Mutating a minibinder against a Nudix hydrolase

Target, a Nudix hydrolase from Bacillota (possibly a single domain): MELWDAYDAHLNVIGGQVLVREKKIPCGVFHLVSEIIVKHSDGTYLLTQRDPRKNLGGMWEASAGGSALQGESPLDCAKRELREETGIVTDDFVEVGRVLHQRHQTYYVNYLCHTDVDKDSIVLQEGEISAYKWVTCDELRGMSREELATQRIQNFIAELG

Starting binder, 87 residues: SEFLNPLVRKALKKFEKFLKKLEKESDEEKKILAYEKYVEEMMKDFLKEFLKRAGNNPKLQEEYEEHKEYLEDEFEEDFEDFLKKLQ

A model of the two together, with the target as the first chain:
């Protein structure tokens, strides 16, 4: 049973309330998700491919993410999810955005992570992620919409100019 | 998900092509009306293709609702981004 802290729309913890994964979240209550874009020191970005049997299977994402466990800060969550999904261990995170999603009842905190890991050292979480690749900005710009679960990474690199 | 994933990707691909064609329209209000009509028709087609293949399978119907919500959200976000880029 996976437990989450309950948040209001301003990312304040609602005391005395705990959420359970796969249980309905009350109206006006949100859970926290951290999302991480991983950029290599050589300028490439890490994409991970969703397991074909999952929802949106076969689509690519940049780069890792998931729900914060009870007691985790957004950064704690980002570090844990990145380690679990890719094997990358680092403290080099910069927060780059926050998004409240009403329908999902989710507060997203977005990070950029810089790394100089060996690009062949990625260790994927079995059953969740089927493949990875490092891509240049030009390659990202050339990816079609249906290859990506969201446009977030394409929008991110477009804003860098 | 192997059943619905191809339908979702097809919908996203068609929507991307629709937005590229919509760039030619200079009037933002007409863009918004065209978007609303297109999404309504797209979601009807998505349901039709789902029903044709899945019938009344309860597991697939729950999965359908999740993918329907995903498509509606992504279309809205992609359209908002599209309008911003044209400013």
């Amino acid at each position: 049973m996976e437990l989450w802290d309950a948040y209001d729309a301003h990312l304040n913890v609602i005391g005395g309330q705990v959420l359970v994964r796969e249980k309905k979240i009350p109206c006006g209550v949100f859970h926290l998700v951290s999302e991480i874009i991983v950029k290599h020191s050589d300028g490439t970005y890490l994409l991970t491919q969703r397991d074909p049997r999952k929802n949106l299977g076969g689509m690519w994402e940049a780069s890792a993410g998931g729900s914060a466990l009870q007691g985790e800060s957004p950064l704690d969550c980002a570090k844990r999810e990145l380690r679990e999904e890719t094997g990358i261990v680092t403290d080099d995170f910069v927060e780059v955005g926050r998004v409240l999603h009403q329908r999902h009842q989710t507060y997203y905190v977005n990070y950029l992570c810089h790394t100089d890991v060996d690009k062949d050292s990625i260790v994927l979480q079995e059953g969740e992620i089927s493949a990875y690749k490092w891509v240049t900005c030009d390659e990202l710009r050339g990816m079609s919409r249906e290859e990506l679960a969201t446009q977030r990474i394409q929008n991110f690199i477009a804003e860098l100019g | 998900s192997e059943f619905l994933n191809p339908l979702v990707r097809k919908a996203l691909k068609k929507f991307e092509k629709f937005l590229k064609k919509l760039e030619k329209e200079s009037d933002e209000e007409k863009k918004i009306l065209a978007y609303e009509k297109y999404v309504e028709e797209m979601m009807k087609d998505f349901l039709k293709e789902f029903l044709k293949r899945a019938g009344n399978n309860p597991k697939l119907q729950e999965e359908y609702e999740e993918h329907k919500e995903y498509l509606e959200d992504e279309f809205e976000e992609d359209f908002e981004d599209f309008l911003k880029k044209l400013q």

The binder meets the target with helices 1 and 3. The site includes the target's loop around N55 and L56, a stretch from V99 to H104, and helices and a loop running from R145 to E159. All structures and effects on binding here are computed, not measured. Each variant is compared with the working design, the best so far, and all mutations are in the binder.

1. Problem: S1 hydrogen-bonds to the backbone of target R53 and touches K54, while E69 rests against target R103. What does S1R+E69D do? Solution: It ranks far worse and is dropped. R1 keeps the serine's contacts and adds target N55, but D69 has no steady partner. Arginine may sit poorly beside a positive loop, or aspartate may be too short; the pair cannot tell us which.

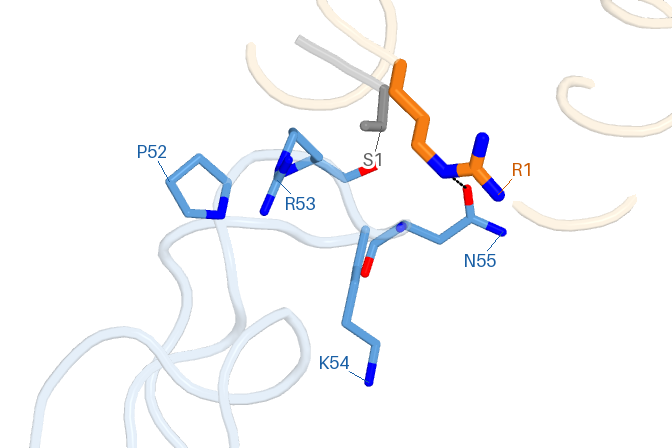
S1R near target R53, K54 and N55, with the old side chain gray, the new one orange and target residues blue. Only one of the repeated predictions is pictured each time, with dashes for its possible hydrogen bonds; only those that persist from model to model count as bonds in the text.

2. Problem: K13 touches target E146. E16 hydrogen-bonds to the backbone of target R145 and lies near the like charge of E146. How does K13R+E16Q fare? Solution: It comes out ahead in the prediction and becomes the working design. R13 forms a salt bridge with E146, and Q16 lies against R145 without the backbone bond. Relief of charge repulsion is a plausible reason, though neither mutation is isolated here.

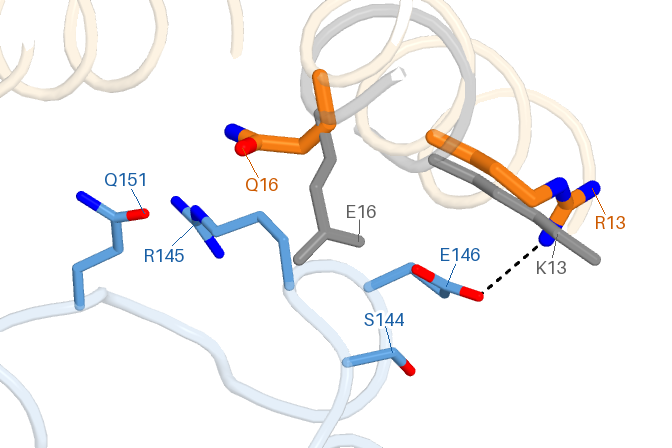
K13R+E16Q with target R145, E146 and Q151.

3. Problem: Y70 contacts target L56 and A149 and hydrogen-bonds to the A149 backbone. D81 hydrogen-bonds to target Q151 and N155. What follows from Y70W+D81A? Solution: A predicted loss, so neither is kept. W70 retains the nonpolar contacts but loses the hydrogen bond, and A81 only grazes N155. Either change could be responsible.

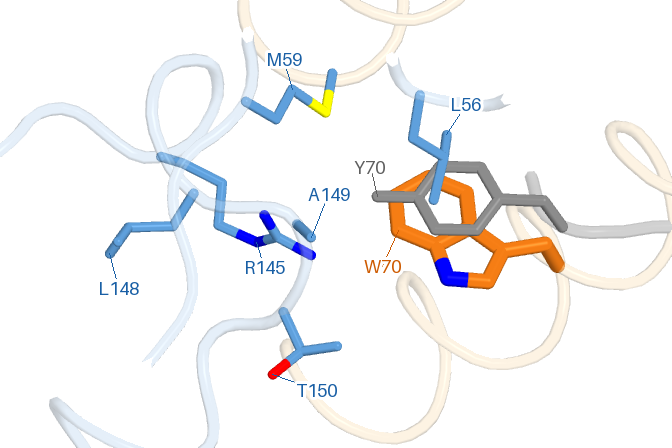
Y70W with target L56 and A149.

4. Problem: R9 hydrogen-bonds to the backbone of target G57 and lies along M59 and E146. What is the effect of R9K? Solution: The ranking is about level, and R9 stays. Lysine keeps the M59 and E146 contacts without the G57 bond, suggesting that a long, positive side chain is enough.

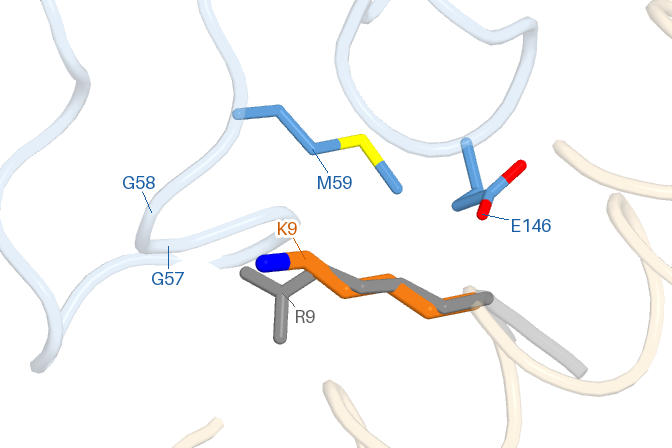
R9K with target G57, M59 and E146.

5. Problem: H67 sits against target N55. How does H67M compare? Solution: Predicted binding is essentially unchanged, and H67 is retained. Methionine reaches target L56 as well as N55, but the extra nonpolar contact brings no evident benefit.

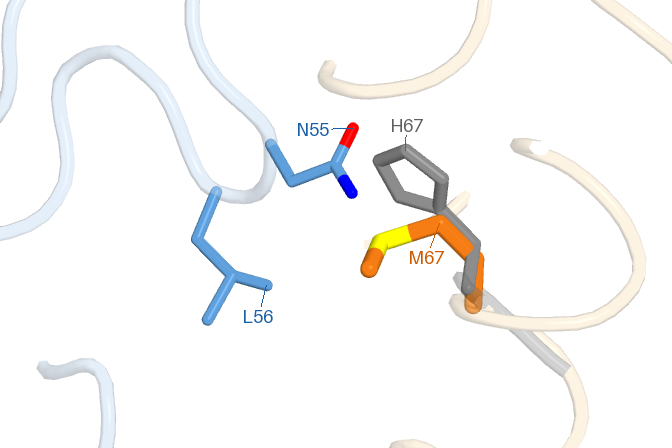
H67M with target N55 and L56.

6. Problem: D81 hydrogen-bonds to target Q151 and N155. What happens with D81W? Solution: It is predicted to boost binding and is carried forward. W81 still hydrogen-bonds to N155 and spreads over N155, A158 and E159. Binder K84 gains a salt bridge with target E159, while binder D78 loses its hydrogen bond to Q151. The broad ring probably helps by covering the target helix, and removing an acid near E159 may contribute.

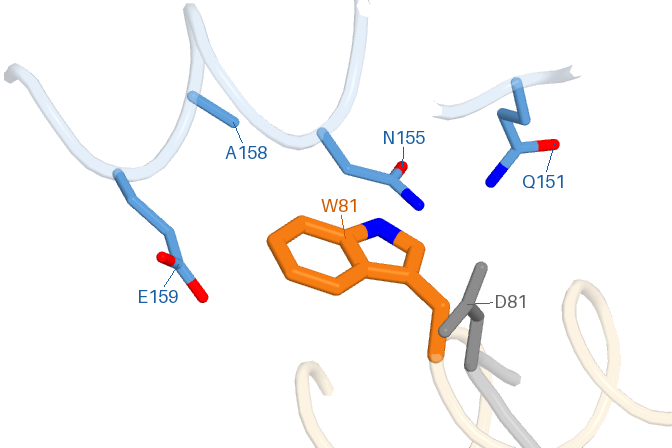
D81W with target N155, A158 and E159.

7. Problem: In the working design, E69 has no lasting target contact. Where does E69K rank? Solution: It ranks better and joins the working design. K69 lies against target R103 and H104. Binder Q16 gains a hydrogen bond to target Q151, and binder E72 and D73 add contact with target R103 and H101, respectively. Since R103 is also positive, lysine's reach is a likelier explanation than direct attraction.

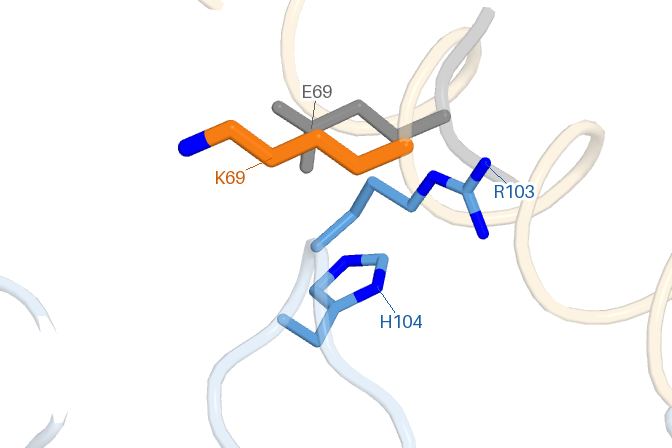
E69K with target R103 and H104.

8. Problem: W81 covers target N155, A158 and E159 and hydrogen-bonds to N155. What does W81Y change? Solution: Little in the ranking, so W81 remains. Tyrosine rests against N155 and hydrogen-bonds to E159, while binder K84 loses its salt bridge there. Either aromatic ring appears to serve.

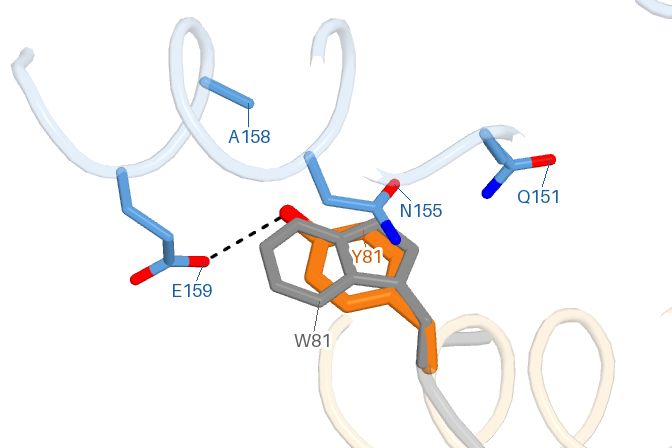
W81Y with target N155, A158 and E159.

9. Problem: R13 forms a salt bridge with target E146. E77 forms one with target R152, touches V99 and hydrogen-bonds to H101. How does R13E+E77Q do? Solution: It comes out behind in the prediction and is set aside. E13 puts a negative charge beside E146, and Q77 keeps only the H101 bond. Repulsion and the lost pairing with R152 are both plausible causes.

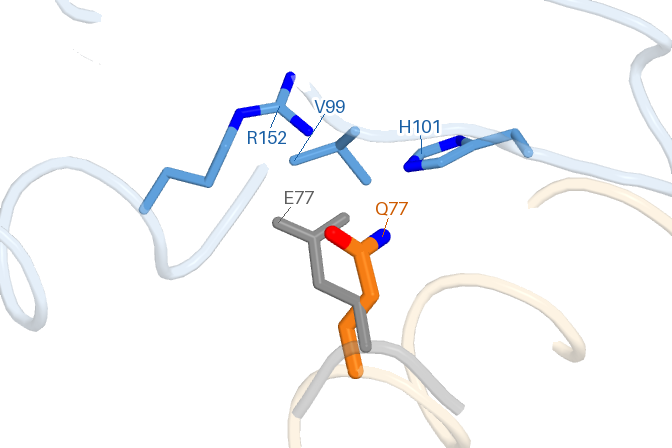
E77Q with target V99, H101 and R152.

10. Problem: E66 now hydrogen-bonds to target H104, and E76 forms a salt bridge with target R103. What comes of E66K+E76Q? Solution: The prediction hardly moves, and the working design stands. K66 finds a salt bridge with target E22, while Q76 hydrogen-bonds to R103. Both positions may be tolerant, or their effects may cancel.

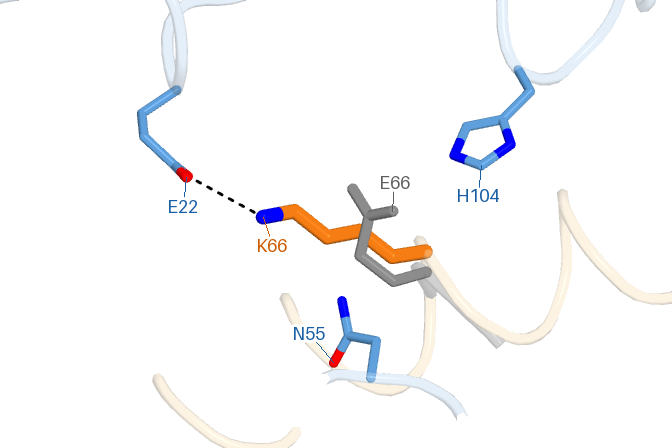
E66K with target E22, N55 and H104.

11. Problem: R9 now hydrogen-bonds to the backbones of target G57 and E146, and K85 has no stable partner on the target. How does R9K+K85Q rank? Solution: About the same, and neither is adopted. K9 loses the backbone bonds but still lies along M59 and E146, and Q85 remains unengaged. As in variant 4, those bonds seem dispensable.

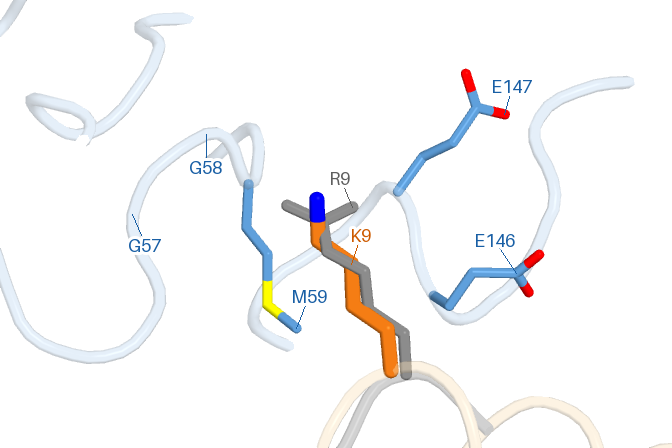
R9K with target G57, M59 and E146.

12. Problem: R13 touches target E146 and forms a salt bridge with it. What does R13K, a return to the starting residue, do? Solution: There is no clear predicted gain or loss, and R13 stays. Lysine keeps the contact without the salt bridge. This points to E16Q as the likelier source of variant 2's gain, although the surrounding design has since changed.

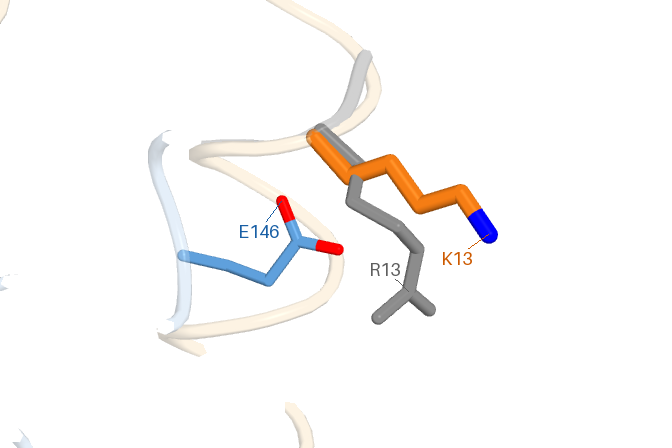
R13K with target E146.

13. Problem: L12 nestles against target R145 and E146. What is the result of L12E? Solution: It ranks far worse and is discarded. The prediction no longer places the binder with confidence, so no new contacts can be read. Leucine probably supplies an important nonpolar contact, whereas glutamate would force a charge into that space beside acidic E146.

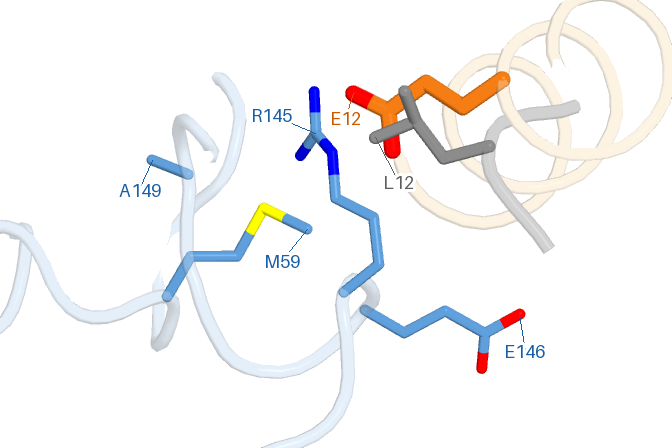
L12E with target M59, R145, E146 and A149.

14. Problem: R13 pairs with target E146, while D78 forms a salt bridge with target R145 and touches Q151. How does R13G+D78N fare? Solution: It is predicted to diminish binding and is not kept. G13 scarcely meets E146, and N78 trades the salt bridge for a hydrogen bond to Q151. Binder L12 also loses contact with E146. The missing charge at 78 could be the cause, as could glycine loosening helix 1.

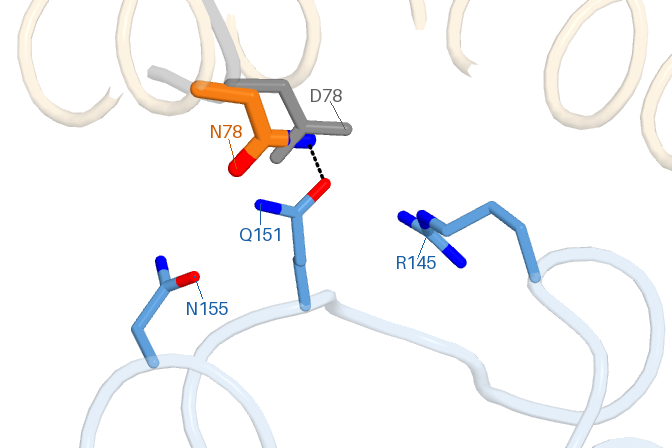
D78N with target R145, Q151 and N155.

15. Problem: With R13 still bridging to target E146, what does R13N do? Solution: It ranks about level, leaving the working design as it is. Asparagine only brushes E146, so contact from this position appears optional. The loss in variant 14 therefore more likely reflects D78N or something particular to glycine.

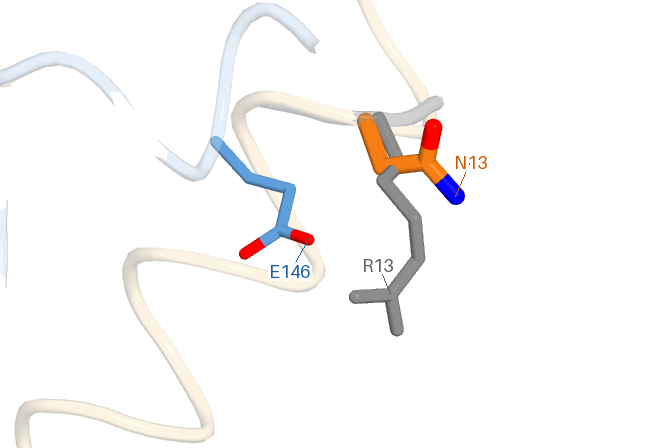
R13N with target E146.

16. Problem: R13 pairs with target E146, and E66 hydrogen-bonds to target H104. What is predicted for R13K+E66D? Solution: No appreciable change, so neither is taken up. K13 touches E146 without a salt bridge, and the shorter D66 hardly reaches target N55 or H104. Both positions again look tolerant.

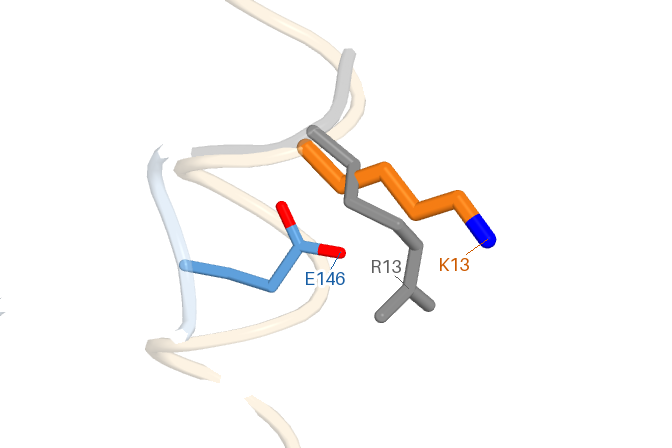
R13K with target E146.

The best design is the starting binder with K13R+E16Q+E69K+D81W. It ranks far better than the start, and its interface is predicted with confidence.

Final binder: SEFLNPLVRKALRKFQKFLKKLEKESDEEKKILAYEKYVEEMMKDFLKEFLKRAGNNPKLQEEYEEHKKYLEDEFEEDFEWFLKKLQ

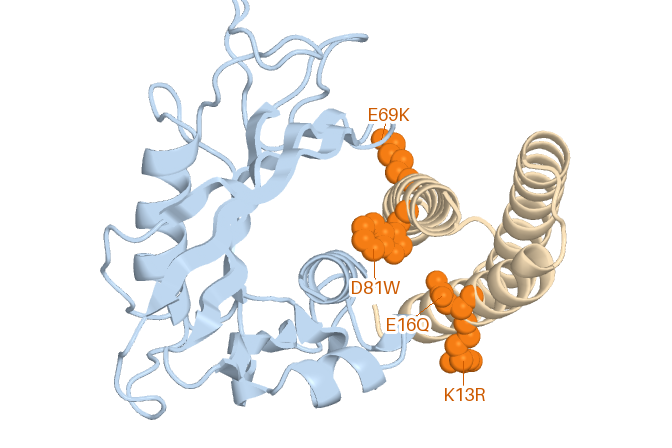
The final complex, with the target pale blue, the binder pale orange and side chains that differ from the start as orange spheres.

On binder helix 1, the predictions favor leucine at 12 against target R145 and E146, and probably neutral glutamine over glutamate at 16. Position 9 accepts arginine or lysine, and 13 accepts either of those or asparagine. Acids near target E146 are best avoided, above all at 12.

On binder helix 3, the predictions favor an aromatic ring at 81 against target N155 and lysine at 69 beside target R103 and H104. Binder Y70, E77 and D78 are worth keeping, and S1 is safer left alone, though each was changed only within a losing pair. Binder D73 and E74, never mutated, also supply acids for target R103 and R145. Positions 66, 67 and 76 appear more forgiving, and an added contact there does not by itself improve predicted binding.